# Mutating a nanobody against a methyltransferase-like protein

The target was a methylated-DNA-protein-cysteine methyltransferase-like protein from Gammaproteobacteria.

Target sequence: MDGGGARTPVTAKKFTDAARRREMLYAALAQVPAGKVVTYGQLAELAGLGRAARWVGTQLSNLPDDSRLPWHRVINQAGRLSVPEGSESWLEQCQRLRCEGVQVSNGRVSLPRYRWQP

Starting nanobody, numbered sequentially along the chain: QVQLVESGGGLVQAGGSLRLSCAASGFISSNVILHWYRQAPGKEREWVAAIMLSDGLTHYADSVKGRFTISRDNAKNTVYLQMNSLKPEDTAVYYCNVKEYLSGTDYYEYWGQGTQVTVSS

Backbone model:
């Protein structure tokens, strides 16, 4: 049967992928080791999501407060923490990275030094 | 065993000052953030301020910046929240909260019982 076995509207697309894509993201994030960081774009590629850095950022911002996923290891392409400087999340990200031996100075992390290269 | 004891709440007129205390002891790690949160009746808990005990750096929510100051007395294992220029909207139960980090992903969280601050107009 050619693709014509489906009689759905030509433009209709369900949101069936979202939960699966989140699981792919979480699995990739869980693999980032302590003492290393990745960028949002790099994480999207590692998760098999292609160019999805913005979507990744949105998903990470929606994590529950008690999440054990290492969201703190994800920073932007400029080597900066993306959360507002001095905010509660900024403080937590800084402290978590420092616990892992990552130098954080004024919200900046050296990507040449700390970027995970699997 | 970790212990958190808040004190210093009370009734004060608008424009007045109060100093809250959080006596915090028994940690096994130096990687500790001490937070102040507050919660007014019928509202969600709101972050107010924090101090990173490892380096003493302090941070504040925009709503309290310039009016509230965190300080620390290491000899007494006590963190203070000095609240100046108080407004009726600062009325809330104030909570001391501590996150003690054992690693970047493993931490213990502790909450005090809270202390009531009431600012009358």
């Amino acid at each position: 049967m050619d693709g014509g076995g489906a009689r759905t509207p030509v433009t209709a697309k369900k949101f069936t992928d979202a939960a699966r894509r989140r699981e792919m993201l979480y699995a990739a994030l869980a693999q980032v080791p302590a003492g290393k960081v990745v960028t949002y774009g790099q994480l999207a590629e590692l998760a098999g999501l292609g160019r999805a850095a913005r979507w990744v950022g949105t998903q990470l911002s929606n994590l529950p407060d008690d999440s054990r996923l290492p969201w703190h290891r994800v920073i932007n392409q400029a080597g900066r923490l993306s959360v507002p400087e001095g905010s509660e999340s900024w403080l937590e990200q800084c402290q978590r990275l420092r616990c892992e031996g990552v130098q954080v100075s004024n919200g900046r992390v050296s990507l040449p030094r700390y970027r995970w290269q699997p | 065993q970790v212990q958190l004891v808040e004190s210093g709440g009370g009734l004060v007129q608008a424009g007045g000052s109060l100093r809250l205390s959080c006596a915090a002891s028994g940690f096994i790690s130096s990687n500790v953030i001490l937070h102040w949160y507050r919660q007014a009746p019928g509202k969600e808990r709101e972050w107010v301020a924090a101090i990173m005990l490892s380096d003493g750096l302090t941070h504040y929510a925009d709503s309290v910046k310039g009016r509230f100051t965190i300080s620390r007395d290491n000899a007494k294992n006590t963190v203070y929240l000095q609240m100046n220029s108080l407004k009726p909207e600062d009325t809330a139960v104030y909570y001391c909260n501590v996150k003690e980090y054992l690693s970047g992903t493993d931490y213990y969280e502790y909450w005090g019982q809270g202390t009531q601050v009431t600012v009358s107009s």

Every structure and every change in binding described here was computed, not measured.

Mutant 1. What happened to predicted binding with M to L at position 52, in the binder's CDR2, was that it stayed put. Methionine had rested against the target's helical residues L91 and Q95, whereas leucine kept only L91. Either hydrophobic side chain apparently served, and the starting sequence remained the working design.

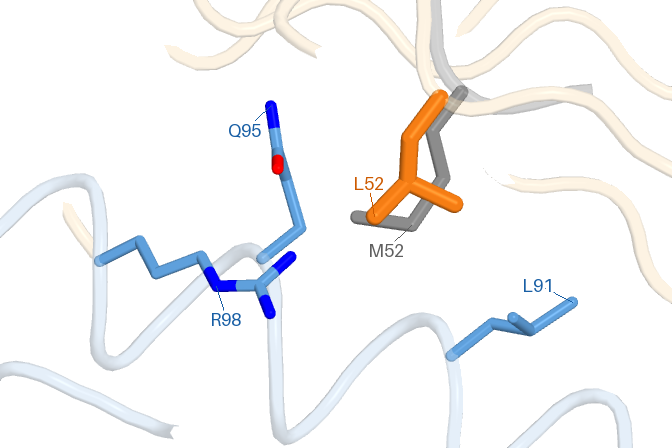
M to L at position 52 near target L91, Q95 and R98, with the old side chain gray, the new one orange and target residues blue. Only one of the repeated predictions is pictured each time, with dashes for its possible hydrogen bonds; the discussion ignores those that don't recur across predictions.

Mutant 2. The predicted effect of S to D at position 103 and T to S at position 105, both in CDR3, was reduced engagement of the target. The binder's S103 had grazed target C99, and its T105 had leaned on target P70. The mutant could not be placed reliably, so its contacts offered no explanation, and it was dropped.

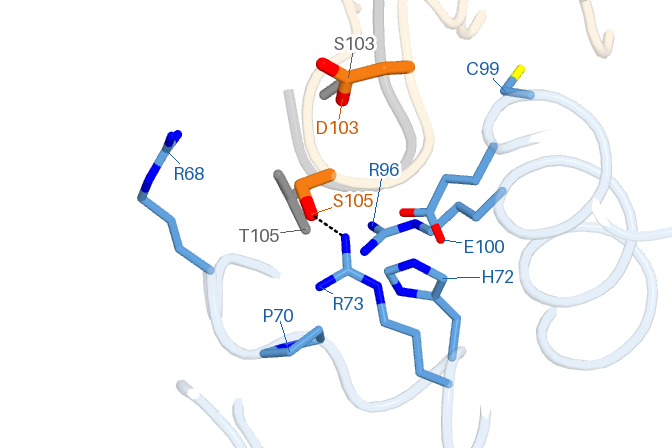
S to D at position 103 and T to S at position 105, with target residues including P70, C99 and E100.

Mutant 3. Honestly, M to L at position 52 with D to E at position 106 looked like a wash in the prediction. Leucine only brushed target L91, Q95 and R98. In CDR3, aspartate had formed a salt bridge with R68 on a target loop, while the longer glutamate kept the charge but hardly reached R68. That particular bridge seemed dispensable, and neither mutation was kept.

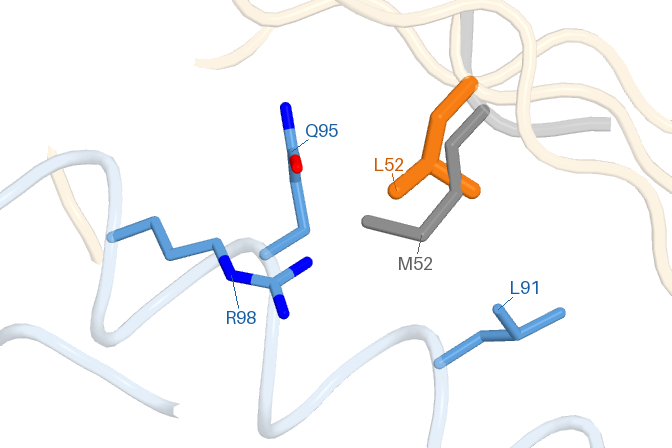
M to L at position 52, with target L91, Q95 and R98.

Mutant 4. Put simply, T to V at position 105 was predicted to make the binder stick far more tightly. Threonine had sat against target P70. Valine lightly touched target R68, H72, R73, R96 and E100, and the binder's M52 gained contact with target C94. Valine resembles threonine with a methyl replacing the hydroxyl, so it may have avoided the cost of partly burying a polar group. This became the working design.

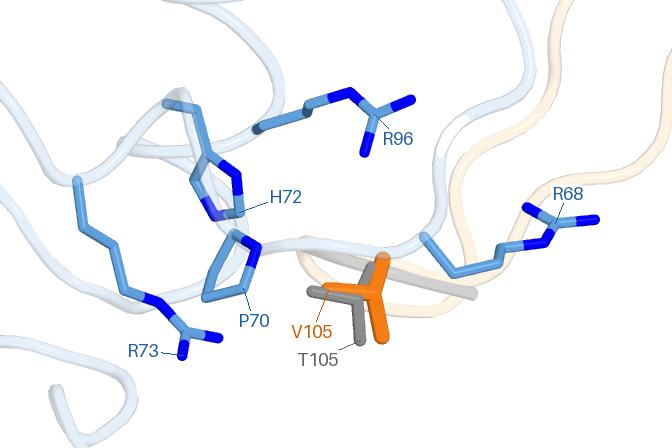
T to V at position 105, with target R68, P70, H72, R73 and R96.

Mutant 5. Following V to N at position 105, the modelled complex was less stable. In place of valine's light contacts, asparagine lay against target R68 and P70, hydrogen-bonded to the R68 backbone, and bonded to target R96 through its own backbone. Elsewhere, the binder's N31 lost a hydrogen bond to target Q95, and its Y101 traded target C99 for E92. The new bonds perhaps failed to repay the cost of stripping water from an amide. Valine stayed.

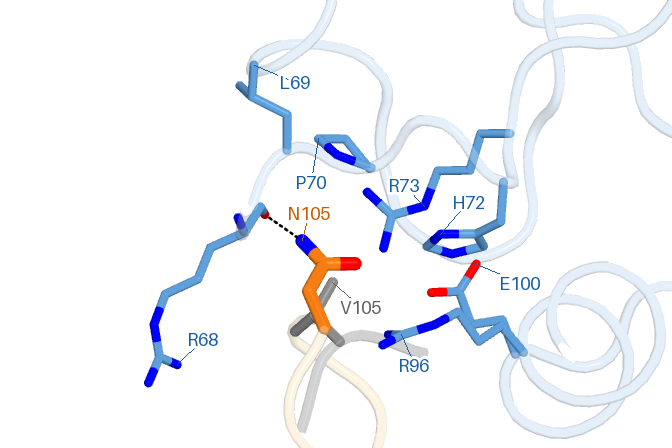
V to N at position 105, with target residues including R68, P70 and R96.

Mutant 6. The predicted outcome of D to G at position 106 and Y to L at position 107 was a large loss of binding. These CDR3 residues had only skimmed target R68 and R96, respectively, and the mutant had no dependable bound arrangement. Glycine may have loosened the loop or removed a useful negative charge, but the two mutations could not be separated. Both were discarded.

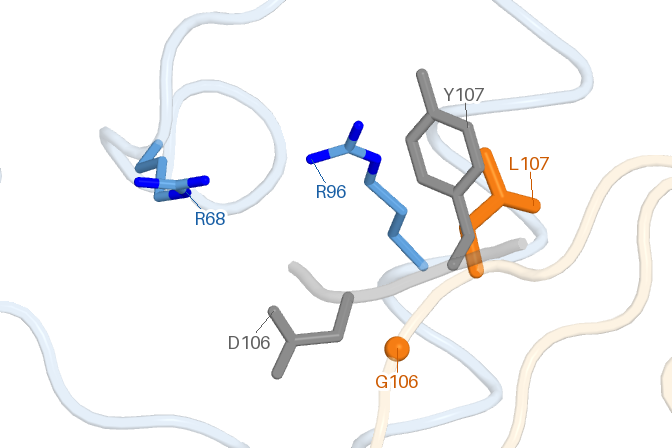
D to G at position 106 and Y to L at position 107, with target R68 and R96.

Mutant 7. With V to T at position 32 in CDR1 and Y to A at position 107 in CDR3, predicted binding went up. Threonine gave up valine's faint contact with target Q95, while alanine brushed target R96 as tyrosine had. New hydrogen bonds joined binder S54 to target R98 and the binder's G104 backbone to target E100, and binder Y101 shifted from target C99 to E92. The target's Q95 lost its bond to binder N31, and C94 lost contact with binder M52. The benefit therefore looked indirect, perhaps a resettling of the loops. Both mutations entered the working design.

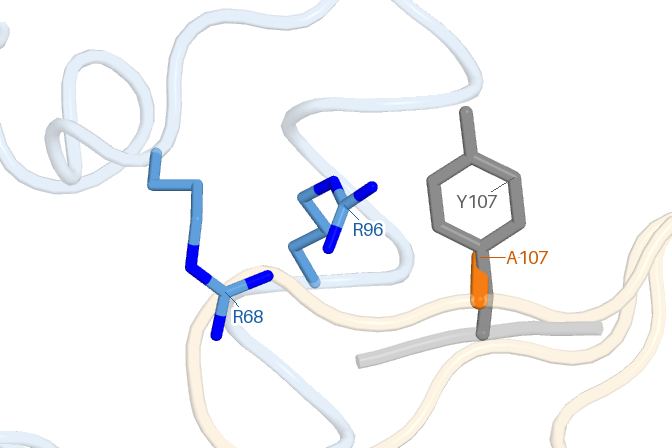
Y to A at position 107, with target R68 and R96.

Mutant 8. The computed effect of Y to F at position 101 and D to Y at position 106, both in CDR3, was weaker engagement. Phenylalanine kept tyrosine's packing against target E92, Q95 and R96 and added C99. At position 106, however, a salt bridge to target R68 and a backbone bond to R96 gave way to a glancing contact with R68. The binder's S54 and G104 also lost hydrogen bonds. A new salt bridge from binder K99 to target E92 apparently did not compensate, and the pair was set aside.

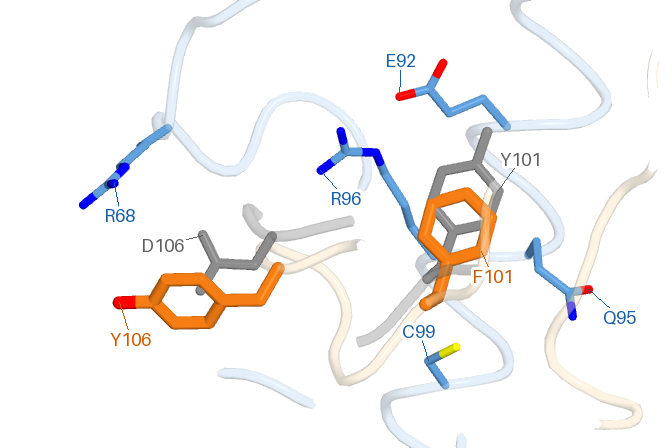
Y to F at position 101 and D to Y at position 106, with target R68, E92, Q95, R96 and C99.

Mutant 9. N to K at position 31 with Y to I at position 101 honestly looked like a long step backward in the prediction. In CDR1, the binder's N31 had packed against target C99, while its Y101 had covered target E92, Q95 and R96. No trustworthy complex emerged. Losing the broad aromatic ring or adding positive charge near the target's arginines could each have hurt. Neither mutation was kept.

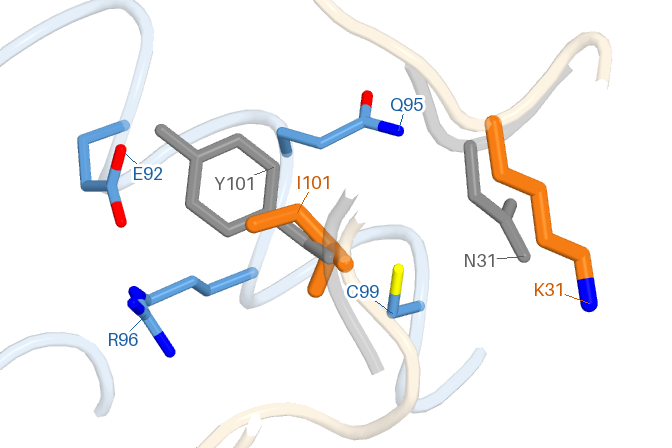
N to K at position 31 and Y to I at position 101, with target E92, Q95, R96 and C99.

Mutant 10. In simple terms, N to V at position 31 and S to W at position 103 were expected to make the binder hold on far less tightly. Asparagine had contacted target C99, and the small serine had lain at the edge of target A34, C99 and E100. The mutant's placement was uncertain, so crowding by tryptophan was only a guess. The working design was unchanged.

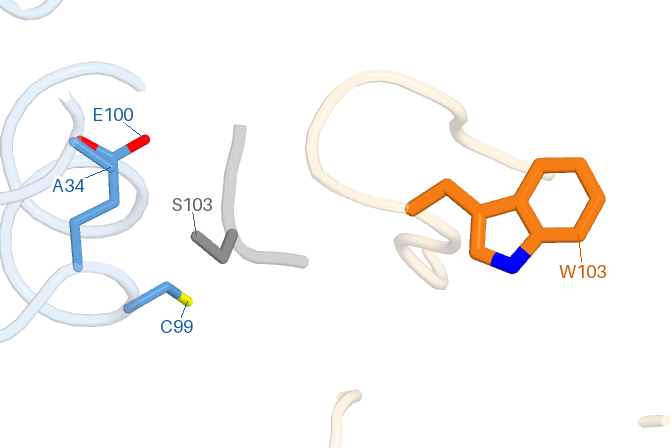
S to W at position 103, laid onto the earlier design's pose, with target A34, C99 and E100.

Mutant 11. Following S to N at position 30 in CDR1 and E to R at position 109 in CDR3, the complex was predicted to be more stable. Asparagine, like serine, only grazed target Q95. Glutamate had made no lasting contact, but arginine formed a salt bridge with target E88. Target E92 also gained a salt bridge from binder K99 and a hydrogen bond from binder Y101. Against this, that lysine approached the like-charged target R96, and binder G104 and V105 lost some contacts. Reversing a charge near two target glutamates was the likelier cause, although it was not tested alone. Both mutations were carried forward.

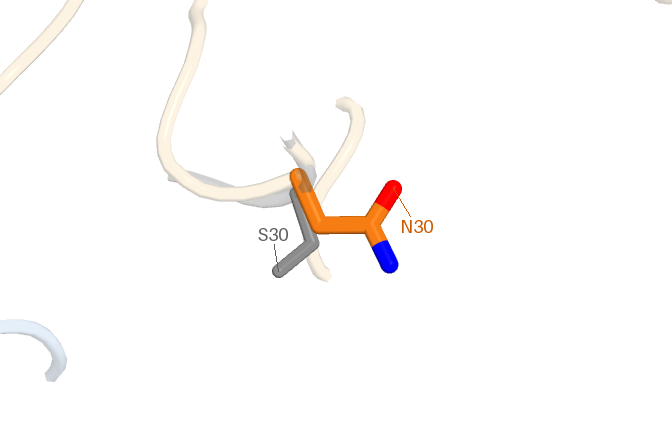
S to N at position 30, with no target residue close enough to be drawn.

Mutant 12. The outcome of I to L at position 28 and S to G at position 54 was no real change in computed binding. Neither residue at position 28, in CDR1, made steady contact with the target. In CDR2, glycine gave up serine's hydrogen bonds to target Q95 and R98, perhaps cheaply because water could replace them. Neither mutation was adopted.

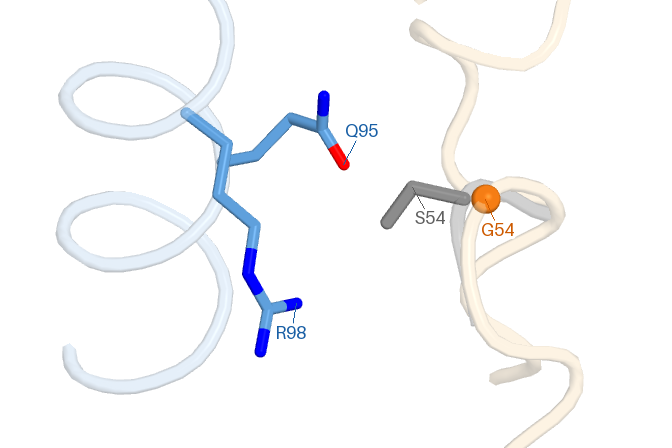
S to G at position 54, with target Q95 and R98.

Mutant 13. What happened with Y to F at position 101 and R to Y at position 109 was that predicted binding went down. Phenylalanine preserved the packing but lacked the hydroxyl that had bonded to target E92. Tyrosine at position 109 lost the salt bridge to target E88 and merely brushed R96. Although the binder's G104 backbone gained a bond to target H72, both glutamates had lost a partner, which plausibly explained the decline. The pair was rejected.

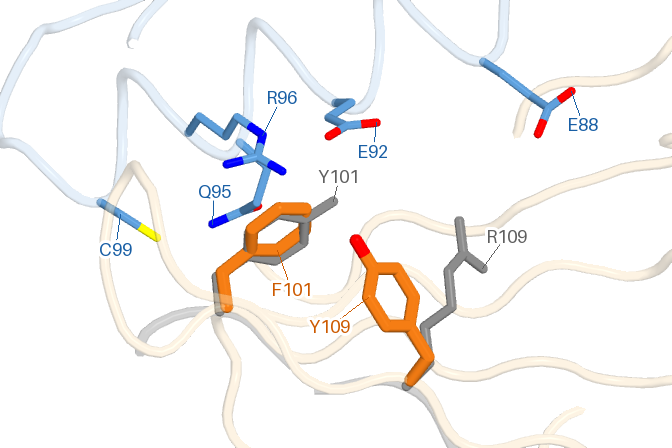
Y to F at position 101 and R to Y at position 109, with target E88, E92, Q95, R96 and C99.

Mutant 14. With S to G at position 54 alone, modelled engagement was comparable to that of the working design. The hydrogen bonds to target Q95 and R98 again disappeared, supporting the view that they contributed little. Serine was retained.

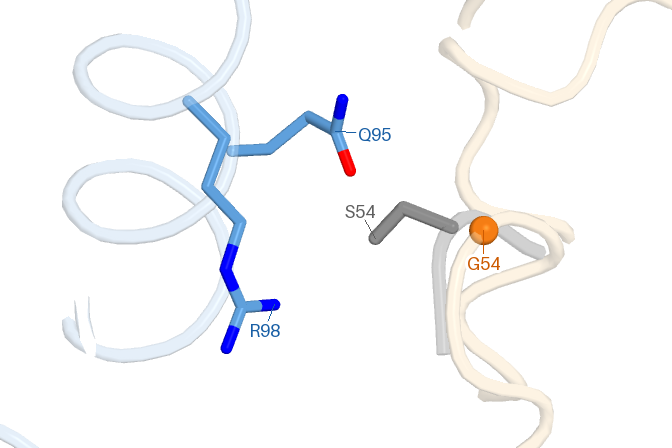
S to G at position 54 on its own, with target Q95 and R98.

Mutant 15. Honestly, N to H at position 31 with S to T at position 54 looked like a major setback in the model. Histidine kept asparagine's contact with target C99, added R98, and bonded to Q95 through its backbone. Threonine lost serine's hydrogen bonds. Despite some gains elsewhere, binder D55 lost its salt bridge to target R98, and binder M52 left Q95. Since glycine had been tolerated at position 54, added bulk at either site seemed a better explanation than the missing serine bonds. Both mutations were dropped.

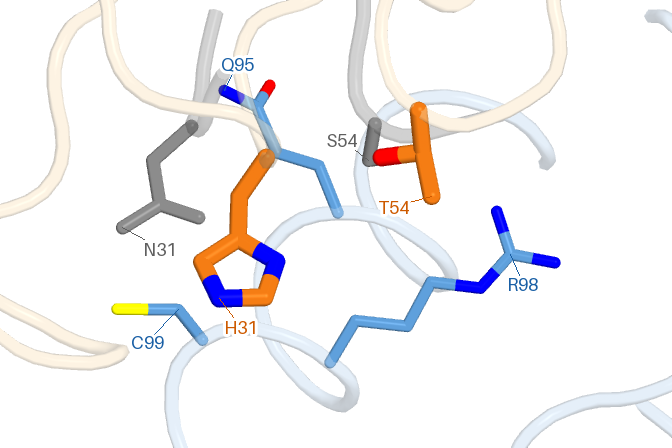
N to H at position 31 and S to T at position 54, with target Q95, R98 and C99.

Mutant 16. Put simply, I to L at position 28 alone left the binder predicted to stick about as before. Neither side chain engaged the target steadily, so exchanging these isomers had little to act on. Isoleucine stayed.

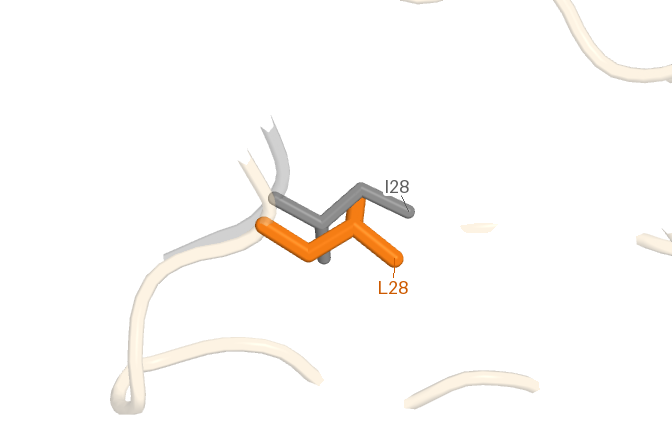
I to L at position 28, with no target residue near enough to be drawn.

Mutant 17. Following N to T at position 31 and H to Y at position 35, both in CDR1, the computed complex was much less stable. Threonine kept the contact with target C99, adding R98 and a backbone bond to Q95. Histidine had skimmed target E88, whereas the larger tyrosine brushed L91, E92 and Q95. Binder Y37 lost its packing against target E88, and binder M52 and S54 lost contacts with Q95. The binder may have been nudged out of its fit along the helix. Neither mutation was kept.

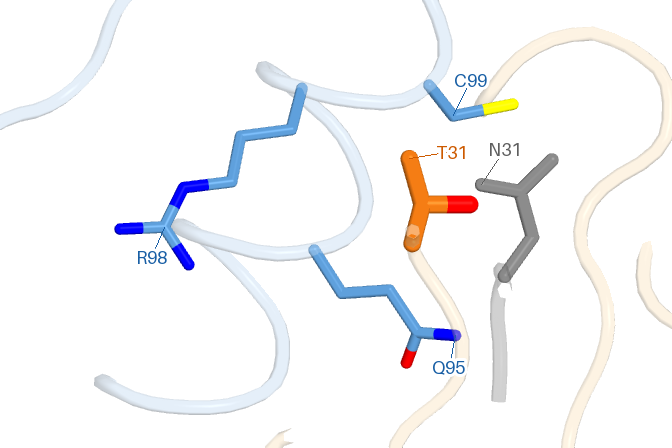
N to T at position 31, with target Q95, R98 and C99.

Mutant 18. The predicted result of I to L at position 33 in CDR1 and G to S at position 104 in CDR3 was a large loss of binding. Leucine packed against target L91 and Q95 as isoleucine had. Serine kept glycine's backbone bond to target R96, packed against H72, R96 and E100, and hydrogen-bonded to E100. The binder's framework residue W47 lost contact with target E88, but the contacts overall did not explain so large a fall. The pair was discarded.

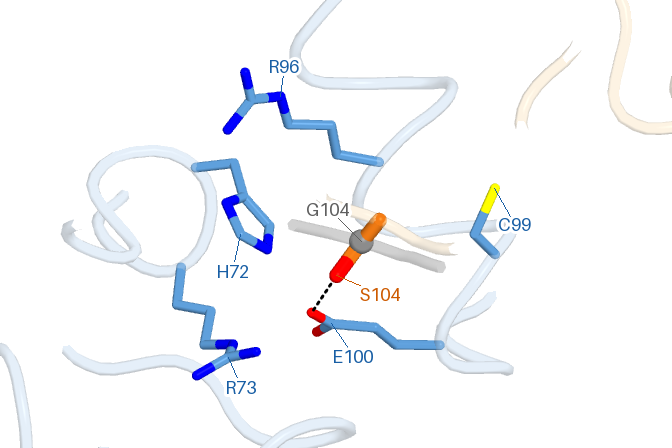
G to S at position 104, with target H72, R73, R96, C99 and E100.

Mutant 19. With G to R at position 104 alone, predicted binding went down sharply. Glycine's backbone bond to target R96 was lost, and arginine pressed against target A34 and E100 with its positive charge near R73. Repulsion may have contributed. Together with the serine mutant, this also suggested that the loop needed glycine's small size or backbone freedom. Glycine stayed.

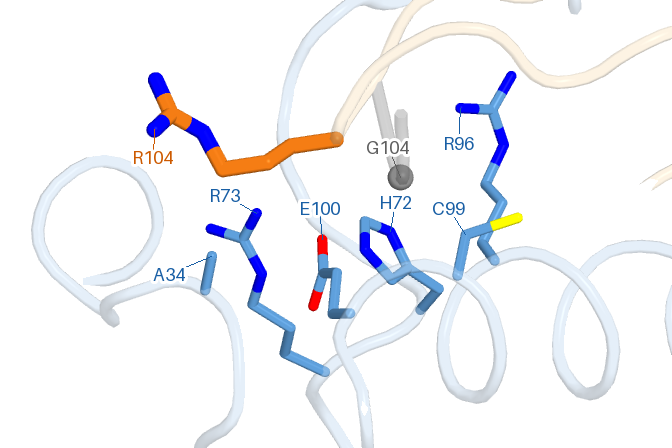
G to R at position 104, with target A34, H72, R73, R96, C99 and E100.

The best design was mutant 11, predicted to bind far better than the start, with a confidently modelled interface. It carried S to N at position 30, V to T at position 32, T to V at position 105, Y to A at position 107 and E to R at position 109.

Final sequence: QVQLVESGGGLVQAGGSLRLSCAASGFISNNTILHWYRQAPGKEREWVAAIMLSDGLTHYADSVKGRFTISRDNAKNTVYLQMNSLKPEDTAVYYCNVKEYLSGVDAYRYWGQGTQVTVSS

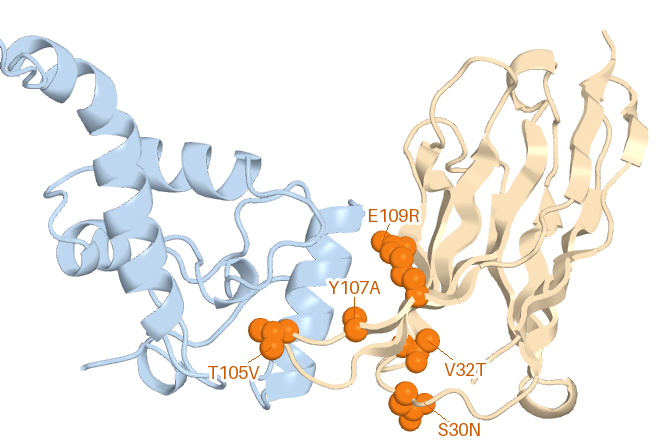
The whole final complex, with the target pale blue, the binder pale orange and the side chains that differ from the start as orange spheres.

The predictions favored a binder that covered the target's helical stretch from E88 to E100. Hydrophobic and aromatic side chains at binder positions 33, 47, 52 and 59 gathered around target L91, with leucine also tolerated at 52. Binder Y101 lay across target E92, Q95, R96 and C99, and binder N31 sat against C99. Charges were matched locally: binder R109 and K99 met target E88 and E92, while binder D55 and D106 met target R98 and R68. The binder's Y37 and Y101 added hydrogen bonds to the same two glutamates. In CDR3, the models preferred glycine at 104 and a small nonpolar valine at 105, the only gain traced to a single mutation.

The predictions argued against arginine at binder position 104 and polar side chains at 105. Every mutant that replaced N31 or Y101, or removed the negative charge at 106, also fared worse, although each carried a second mutation. Conservative changes at position 28 and glycine at 54 made little difference. Extra contacts alone were a poor guide, since several mutants gained hydrogen bonds and were still predicted to bind less well.